Student: One residue stands out on this site: a lone lysine, set among acidic side chains and greasy patches. The target is an HPt domain-containing protein from Schleiferiaceae, and the binder is an antibody Fv. I count residues straight along each chain as shown.
Target sequence: MGNLFSLRQLEELSGGMSEFVDSMIETFLEHTPTQLNDLVKAFKEGRWVDMGNLAHKIKPSIDLFEIPGIQQTIRDVEKIGKSGAPTPDLESKVMEVQNVLNEVFKQLRNR
Starting binder, heavy-chain then light-chain: VH: QVQLQQSGAELVRPGTSVKISCKASGYATALLGLGWVKQRPGHGLEWIGDIFTIFDFENYNEKFKGKATLTADTSSSTAYMQLSSLTSEDSAVYFCATFFYRNNYWGQGTTLTVSS VL: DIQMTQSSSSFSVSLGDRTTITCKASEDIGKYIAWFQQKPGNAPRLLISGANSLQTGVPSRFSGSGSGKDYTLSITSLQTEDVATYYCQQRRIGSSTFGGGTKLEIK

Structure prediction before any mutation:
């Protein structure tokens, strides 16, 4: 089973400092799960703008780790949330982000 | 190697604002995670907050929410801390540092004096 | 918030002696602790990270130990250049709390 992330960009950005890569992974694992939980909570409570702002905050991490399948999805969640007008497919988009990111967290923790 | 160079000492009046800069050589690595620390004369070190440009977020010590604002300009390899509504309690040396790196680098400190 | 308590604010010790500086966390911080040395007029210098990992260029007379809530910095064969204030820092991500510092004086 292949990983749902790549460290390639992070390693290039760090200039080959492996301890910096490790520190950035630790920061992601300590911070992003809380942002994701808050995003899902905002969705469940109908706080659309808050949800969109949280999607905006998570987006750079999804891009940095090159997480497949949800790069557009997180952008859609951001756009829908900031519009204040939920769409019929919003729930499926939020759940996809949650499911993929939770698997990424698991894979990074067991690395 | 990373070097952090801070802006010079500031003497300001209460109620004003100040912006302290921290310029990094080797900018790509330093600005990815940078912290700020306060040290009042005769006191210990107090963490203010961190900025992570790659993750587009800042963490703040609750004591400094509303007091400190952390920003960064990646094109100039410079991080900034703005302190607002200054009082004598803000008189201190302020450091920037790379807290999350194995090779921990610190700026030289910026002395802020708030005097009426 | 995790509070870090250094039990002594200052020590007066003889050259060549062994000194131990203690730091207690208000909750279990695992290995997310660092020790810093600061001399007057200078920025702090990292000595030890991860509870017991000595930084490059730091003399081997410095060592760290501990787990859970209780951590120590040990200095064997004290030298004149070791006159400084020593801080512990918990480094749980999202919060970084320092101890109050321990000033080490030689006499």
């Amino acid at each position: 089973m292949g990983n749902l992330f790549s460290l390639r960009q992070l390693e290039e950005l760090s200039g080959g400092m492996s301890e910096f890569v490790d520190s950035m992974i630790e920061t992601f694992l300590e911070h992003t799960p809380t942002q994701l939980n808050d995003l899902v909570k905002a969705f469940k409570e109908g706080r659309w703008v808050d949800m969109g702002n949280l999607a905006h905050k998570i987006k750079p991490s999804i891009d940095l780790f090159e997480i497949p399948g949800i790069q557009q999805t997180i952008r859609d969640v951001e756009k829908i949330g900031k519009s204040g007008a939920p769409t019929p497919d919003l729930e499926s988009k939020v759940m996809e982000v949650q499911n993929v990111l939770n698997e990424v967290f698991k894979q990074l923790r067991n690395r | 190697q990373v070097q952090l160079q801070q802006s010079g000492a500031e003497l300001v009046r209460p109620g004003t604002s100040v912006k302290i800069s921290c310029k990094a050589s080797g900018y790509a690595t330093a600005l990815l995670g940078l912290g700020w620390v306060k040290q009042r004369p005769g006191h210990g070190l107090e963490w203010i907050g961190d900025i992570f440009t790659i993750f587009d977020f800042e963490n703040y010590n609750e004591k400094f929410k509303g007091k400190a604002t952390l920003t960064a300009d990646t094109s100039s390899s410079t991080a900034y801390m703005q302190l607002s509504s200054l009082t004598s309690e803000d008189s201190a040396v302020y450091f920037c540092a790379t807290f999350f790196y194995r090779n921990n680098y610190w700026g030289q400190g910026t002395t802020l004096t708030v005097s009426s | 918030d995790i509070q870090m308590t250094q039990s002594s604010s200052s020590f007066s010790v003889s050259l060549g002696d062994r000194t131990t500086i203690t730091c207690k966390a208000s909750e279990d911080i695992g290995k997310y602790i660092a020790w810093f040395q600061q001399k007057p007029g200078n920025a702090p210098r990292l000595l030890i990270s991860g509870a017991n990992s000595l930084q490059t260029g730091v003399p081997s007379r410095f060592s760290g130990s501990g787990s859970g809530k209780d951590y120590t910095l040990s200095i064997t064969s004290l030298q004149t250049e070791d006159v400084a204030t020593y801080y512990c820092q918990q480094r749980r991500i999202g919060s970084s709390t320092f101890g109050g510092g321990t000033k080490l004086e030689i006499k």
What should I know before we go through the substitutions?

Tutor: That lysine is target K57. Around it the target offers acids (E12, E19, D22, E26) and hydrophobic residues (L13, F20, M24, F28, P60, L64, F65). Everything here about structure or binding is computed from models of the two partners together, not measured. The starting binder is the first reference, and a candidate replaces it only if the predictions favor the candidate.

Student: Take heavy-chain F55E first. It puts an acid in place of an aromatic ring in the second binding loop, CDR-H2. What happens?

Tutor: The predicted effect is negative, so the reference stays. Neither version has a dependable modelled placement on the target, so no contacts can be compared. One possible reason is that glutamate swaps a greasy surface for a charge.

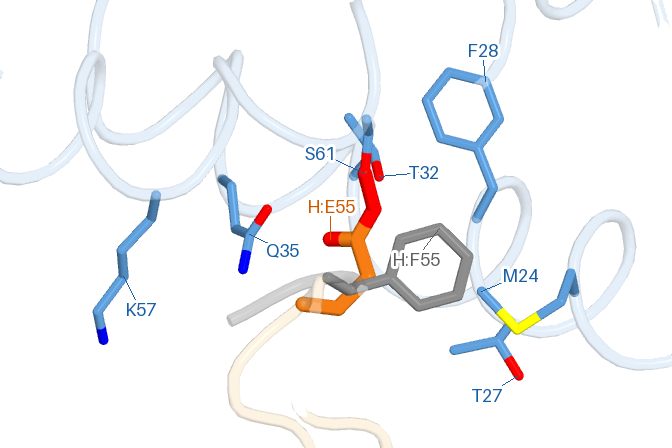
Heavy-chain F55E in close-up, with the old side chain gray, the new one orange, and target residues including M24, T27, F28 and K57 in blue. Dashes in these pictures mark polar contacts in a single prediction; the discussion ignores those that don't recur across predictions.

Student: Next is a four-part candidate: heavy-chain T29I/F55K/F100I with light-chain Y32I. Position 55 now gets a positive charge, and the other three become isoleucine. Better or worse?

Tutor: It is predicted to bind more weakly than the reference, which is kept. The placement is still unreliable, so the contacts explain nothing. F55K again trades an aromatic ring for a charge, which may hurt, but four changes arrive together and none can be blamed alone.

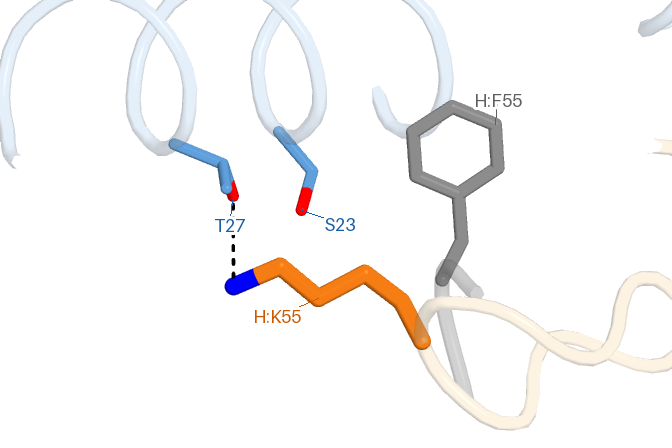
Heavy-chain F55K, with the old binder laid onto the new pose, near target S23 and T27.

Student: What about heavy-chain I54F/D56T/F100T? That enlarges one CDR-H2 side chain, removes an acid beside it, and shrinks an aromatic in CDR-H3.

Tutor: This one is predicted to be harmful, and the reference does not change. With no trustworthy pose before or after, the cause stays open. The loss of the negative charge at D56 is one candidate explanation, since the target has a lysine on this surface.

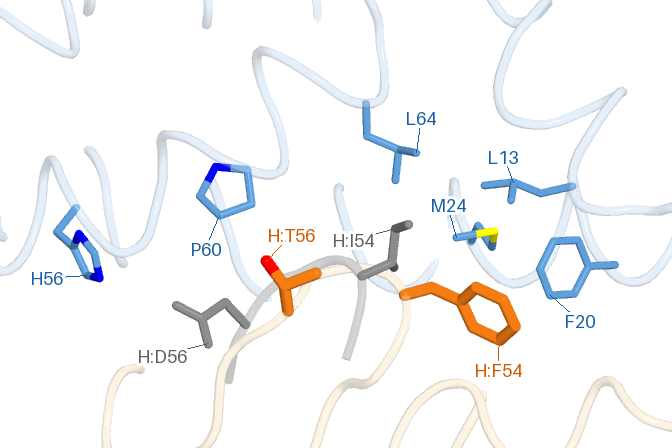
Heavy-chain I54F and D56T, with target residues including L13, F20, M24, P60 and L64.

Student: Now heavy-chain L32S/N59Y/Y101V plus light-chain Y32A, spread over four loops. Does that move anything?

Tutor: Hardly: the substitutions are predicted to be harmless as a set, about level with the reference, so they are not carried forward. The models still do not settle how the binder sits. Individual gains and losses could be hidden inside an even total.

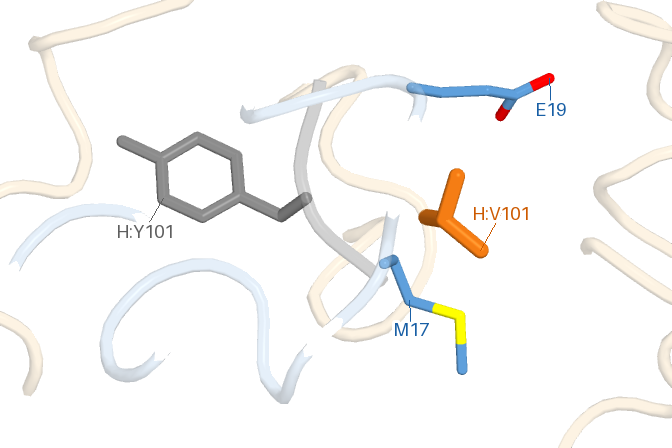
Heavy-chain Y101V, with the old binder laid onto the new pose, near target M17 and E19.

Student: Then heavy-chain G33W/Y101K with light-chain Y32R. Glycine becomes the largest side chain there is, and two tyrosines become positive. What is the verdict?

Tutor: The predicted effect is positive, and this candidate becomes the new reference. It also brings the first dependable pose. Heavy-chain W33 lies against target F20, and light-chain R32 forms a salt bridge with target E26. Heavy-chain K101 pairs with target L13, backbone to backbone, so that bond does not depend directly on the lysine side chain. Opposite charges and a broad aromatic surface plausibly help, though the three substitutions cannot be ranked.

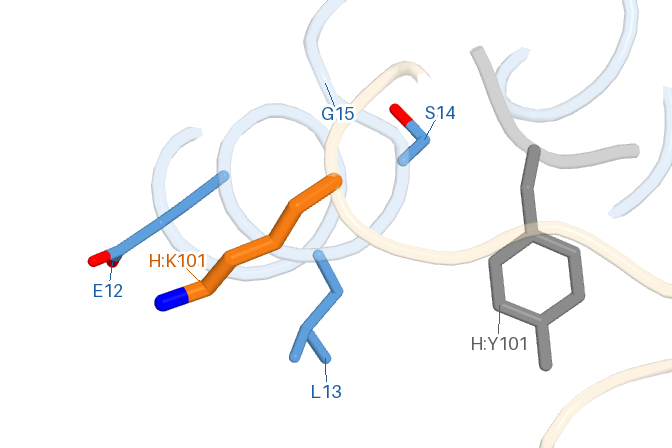
Heavy-chain Y101K, with the old binder laid onto the new pose, near target E12, L13, S14 and G15.

Student: From that reference, consider heavy-chain F55L/K101S/R102L: a smaller greasy residue in CDR-H2, and two positive charges removed from CDR-H3.

Tutor: No real change is predicted, and the reference stays. In the reference, F55 packs against target M24, T27 and F28; L55 keeps the first two and reaches S61 and L64. S101 gives up the backbone pairing with L13 but hydrogen-bonds to E19 and touches M17. R102 had bonded to S14 through its backbone and to the backbone of G15 through its side chain, while L102 only rests on M17. The whole pose shifts, with contacts won and lost elsewhere, so the even result probably reflects a trade.

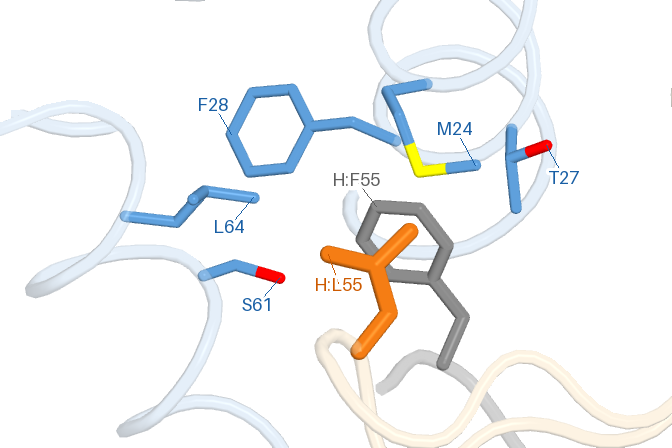
Heavy-chain F55L, with target M24, T27, F28, S61 and L64.

Student: How does heavy-chain I54Q/F99W/R102V fare? It has a polar residue in CDR-H2, then a bulkier aromatic and a lost charge in CDR-H3.

Tutor: It is predicted to bind more weakly, so the reference holds. There I54 packs on target P60 and L64, F99 sits against S14, M17 and F20, and R102 holds S14 and G15. The candidate has no reliable pose in which to find replacements. Polar glutamine is a poor match for proline and leucine, which may contribute, but the three substitutions are not separated.

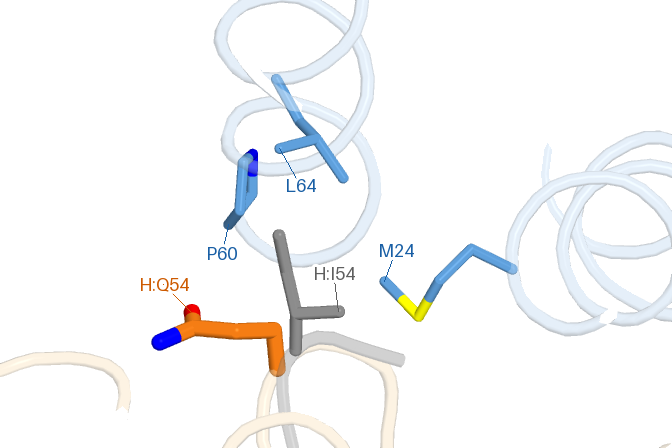
Heavy-chain I54Q, laid onto the earlier design's pose, near target M24, P60 and L64.

Student: Heavy-chain F55W comes alone: one aromatic for a larger one.

Tutor: It is predicted to be harmless, neither gaining nor losing noticeably, and the reference is retained. W55 still covers target M24, T27 and F28, and its side chain adds a hydrogen bond to S61. Light-chain R32 picks up a salt bridge with D22, while heavy-chain I54 loses P60. Keeping the aromatic character likely keeps the position working.

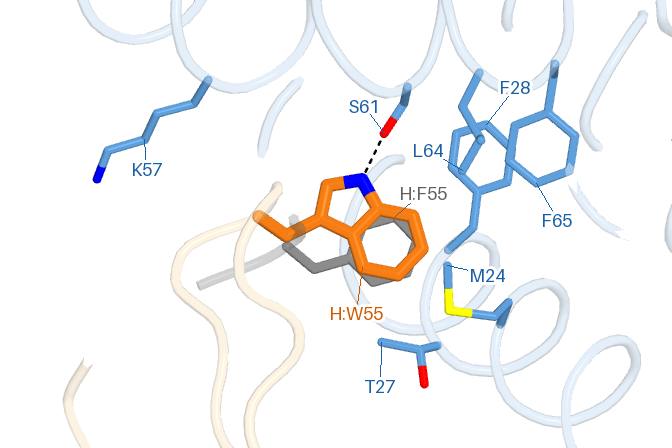
Heavy-chain F55W, with target residues including M24, T27, F28, S61, L64 and F65.

Student: What does heavy-chain F99V with light-chain S53T do? The first trims a ring to a small greasy side chain in CDR-H3; the second adds a methyl group in CDR-L2.

Tutor: The pair is predicted to be helpful and becomes the new reference. The contacts do not show why. V99 touches the same target residues as F99 did, namely S14, M17 and F20. Light-chain position 53 has no lasting contact in either version, and heavy-chain L32 even loses its packing on F20.

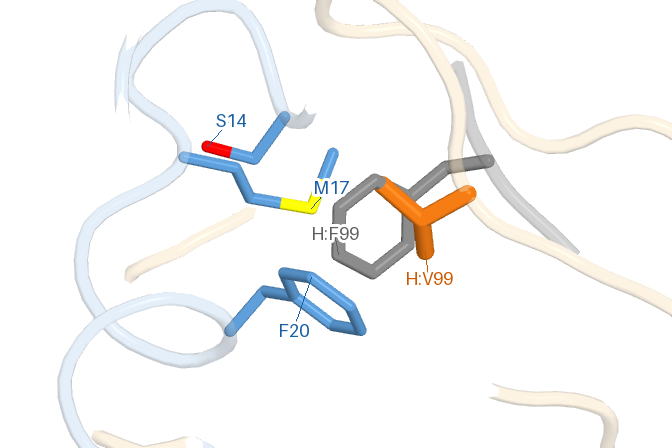
Heavy-chain F99V, with target S14, M17 and F20.

Student: Now a broad one: heavy-chain Y27S/F52L/D56I with light-chain G50P.

Tutor: The predicted effect is negative, and the reference is kept. In it, F52 packs on target M24 and T27, the backbone of light-chain G50 hydrogen-bonds to E19, D56 only brushes K57, and Y27 has no lasting contact. The candidate loses its dependable pose altogether. Proline stiffens the backbone exactly where light-chain G50 uses it, a possible cause, but one of four.

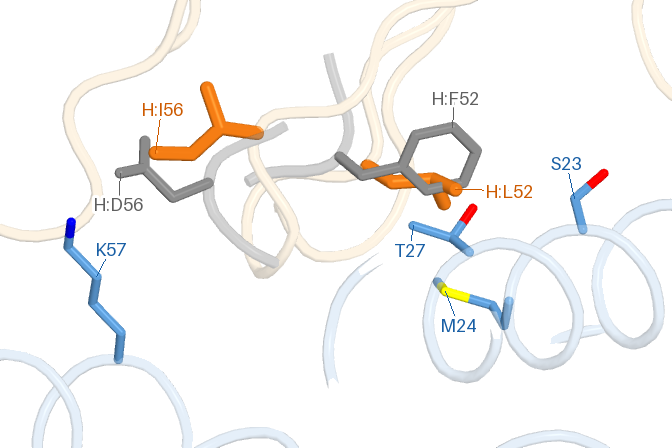
Heavy-chain F52L and D56I, with target S23, M24, T27 and K57.

Student: And heavy-chain Y27F/L32F/F52N? Two positions become phenylalanine, and one phenylalanine becomes a polar asparagine.

Tutor: Again the candidate is predicted to be harmful, and the reference stands. The reference has L32 against target L13 and F52 against M24 and T27; the candidate's placement is too uncertain to show either. Asparagine offers little to a greasy methionine, which may matter, though the other two substitutions could share the blame.

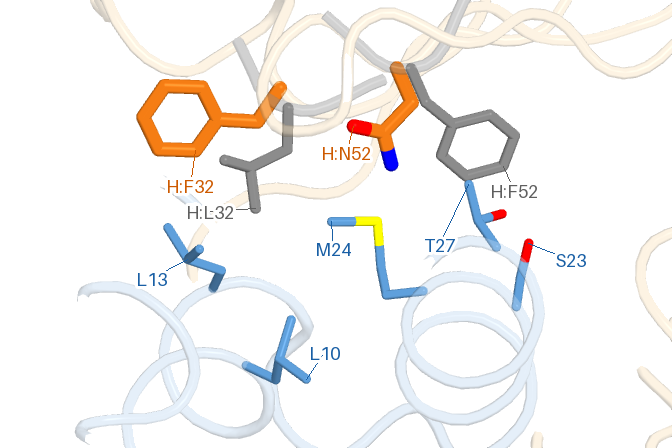
Heavy-chain F52N and L32F, with target L10, L13, S23, M24 and T27.

Student: Next, heavy-chain I54V/F57K/F100Y with light-chain I93T: a slight trim, a new positive charge, and two added hydroxyl groups.

Tutor: This set is predicted to bind much more tightly, a large step, and it becomes the new reference. V54 keeps target P60 and L64, and heavy-chain K57 keeps T27 and H31. Y100 now packs on L13, where F100 scarcely reached. Light-chain T93 still touches S23 and E26 and adds hydrogen bonds to both. Elsewhere, heavy-chain F55 reaches F65, and heavy-chain D56 forms a salt bridge with target K57. Adding polar groups while keeping the greasy contacts is a plausible reason, but the gain belongs to the set.

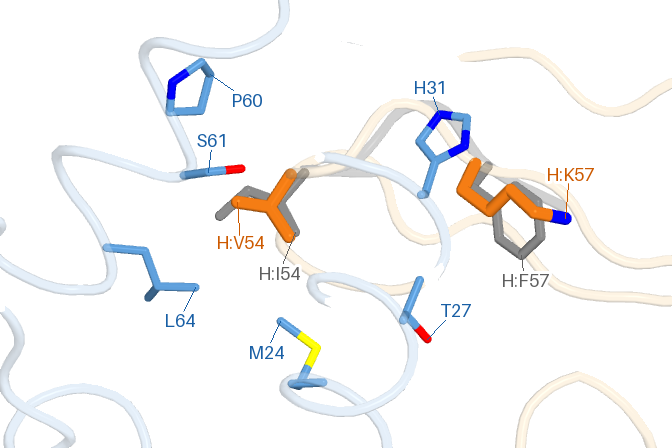
Heavy-chain I54V and F57K, with target M24, T27, H31, P60, S61 and L64.

Student: Heavy-chain N104E is a single substitution late in CDR-H3, swapping a neutral side chain for an acid.

Tutor: It is predicted to be helpful, and it is carried forward as the new reference. Neither N104 nor E104 has a lasting contact with the target, so the contacts leave the gain unexplained.

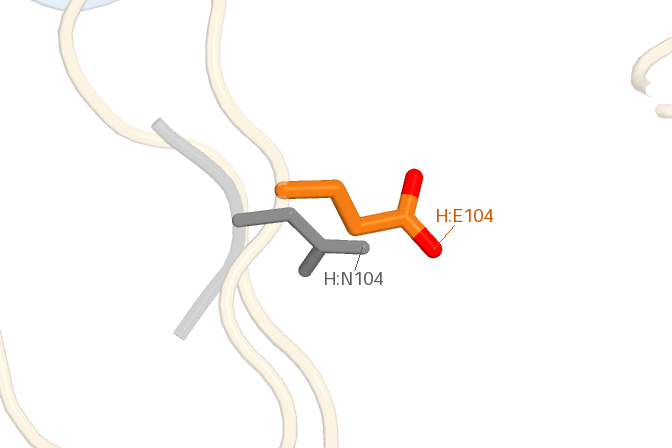
Heavy-chain N104E, with no target residue close enough to be drawn.

Student: Heavy-chain D56I now appears by itself. What does an acid-to-isoleucine swap do?

Tutor: On its own it is predicted to bind more weakly, so D56 stays in the reference. I56 still packs on target K57, and its backbone still hydrogen-bonds to H31. What disappears is the salt bridge with K57, and that lost charge pairing is the likely reason.

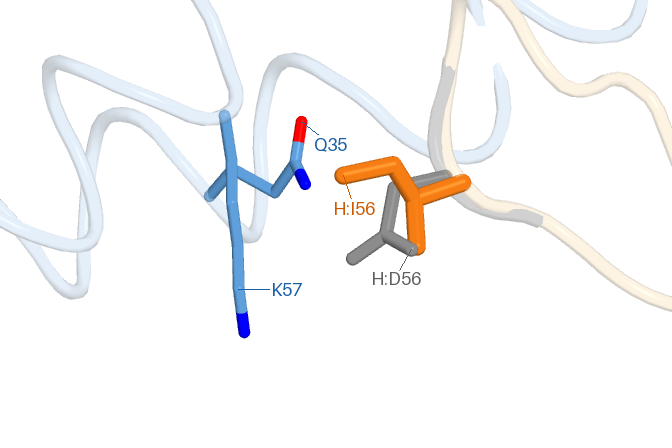
Heavy-chain D56I, with target Q35 and K57.

Student: Last, heavy-chain K101Y/R102Q with light-chain R32N, which removes three positive charges.

Tutor: The set is predicted to be strongly harmful, and the reference remains. Y101 keeps the backbone pairing with target L13 and packs on it, but loses the salt bridge that K101 makes with E12. Q102 still touches G15 without the backbone bond to S14. Light-chain N32 drops the salt bridge with E26 and only grazes E19. Losing positive charge opposite acids probably explains much of this, though the shares are unknown.

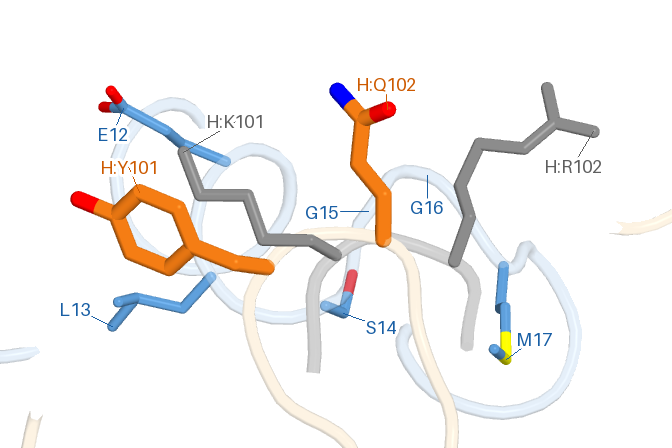
Heavy-chain K101Y and R102Q, with target E12, L13, S14, G15, G16 and M17.

Student: Which design finishes as the best, and how does it compare with the start?

Tutor: The one carrying N104E, which is predicted to bind far more tightly than the starting binder and has a dependable modelled pose.
Final binder, heavy-chain then light-chain: VH: QVQLQQSGAELVRPGTSVKISCKASGYATALLWLGWVKQRPGHGLEWIGDIFTVFDKENYNEKFKGKATLTADTSSSTAYMQLSSLTSEDSAVYFCATVYKRNEYWGQGTTLTVSS VL: DIQMTQSSSSFSVSLGDRTTITCKASEDIGKRIAWFQQKPGNAPRLLISGANTLQTGVPSRFSGSGSGKDYTLSITSLQTEDVATYYCQQRRTGSSTFGGGTKLEIK

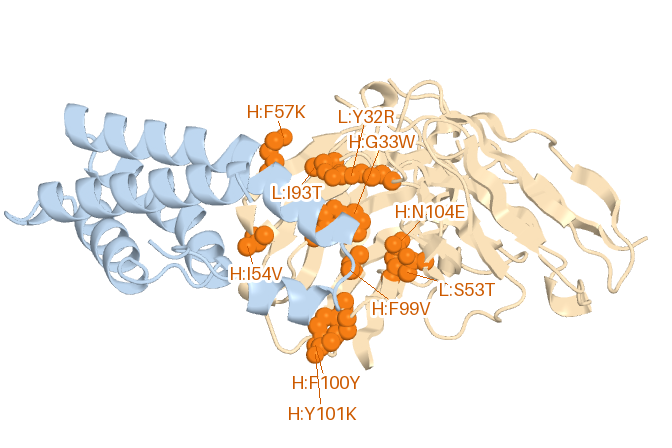
The whole final complex, with the target pale blue, the binder pale orange, and the side chains that differ from the start as orange spheres.

Student: So what does this target want from a binder?

Tutor: The predictions favor a greasy center with charges placed around it. In heavy-chain CDR-H2, position 55 wants a large hydrophobic side chain: tryptophan matches phenylalanine, leucine holds level within a set, and glutamate alone does worse. F52 belongs against M24 and T27; leucine and asparagine there appear only in losing sets. Position 54 suits a compact greasy residue facing P60 and L64.

The clearest lesson is heavy-chain D56: keep the acid opposite target K57, because removing it alone costs predicted affinity.

In CDR-H1, W33 covers F20 and L32 covers L13 and M24. In CDR-H3, V99 packs on M17 and F20, Y100 packs on L13, and K101 faces E12. R102 holds S14 through its backbone, so its side chain preference is less certain.

On the light-chain, R32 pairs with E26 and R91 with E19, T93 suits S23 and E26, and G50 uses its backbone to reach E19.

Avoid stripping positive charge from the side facing the target's acids, and avoid polar swaps at the greasy CDR-H2 positions. Most of these lessons come from grouped substitutions, so hold them loosely. N104E is a reminder that a predicted gain can come without any visible contact.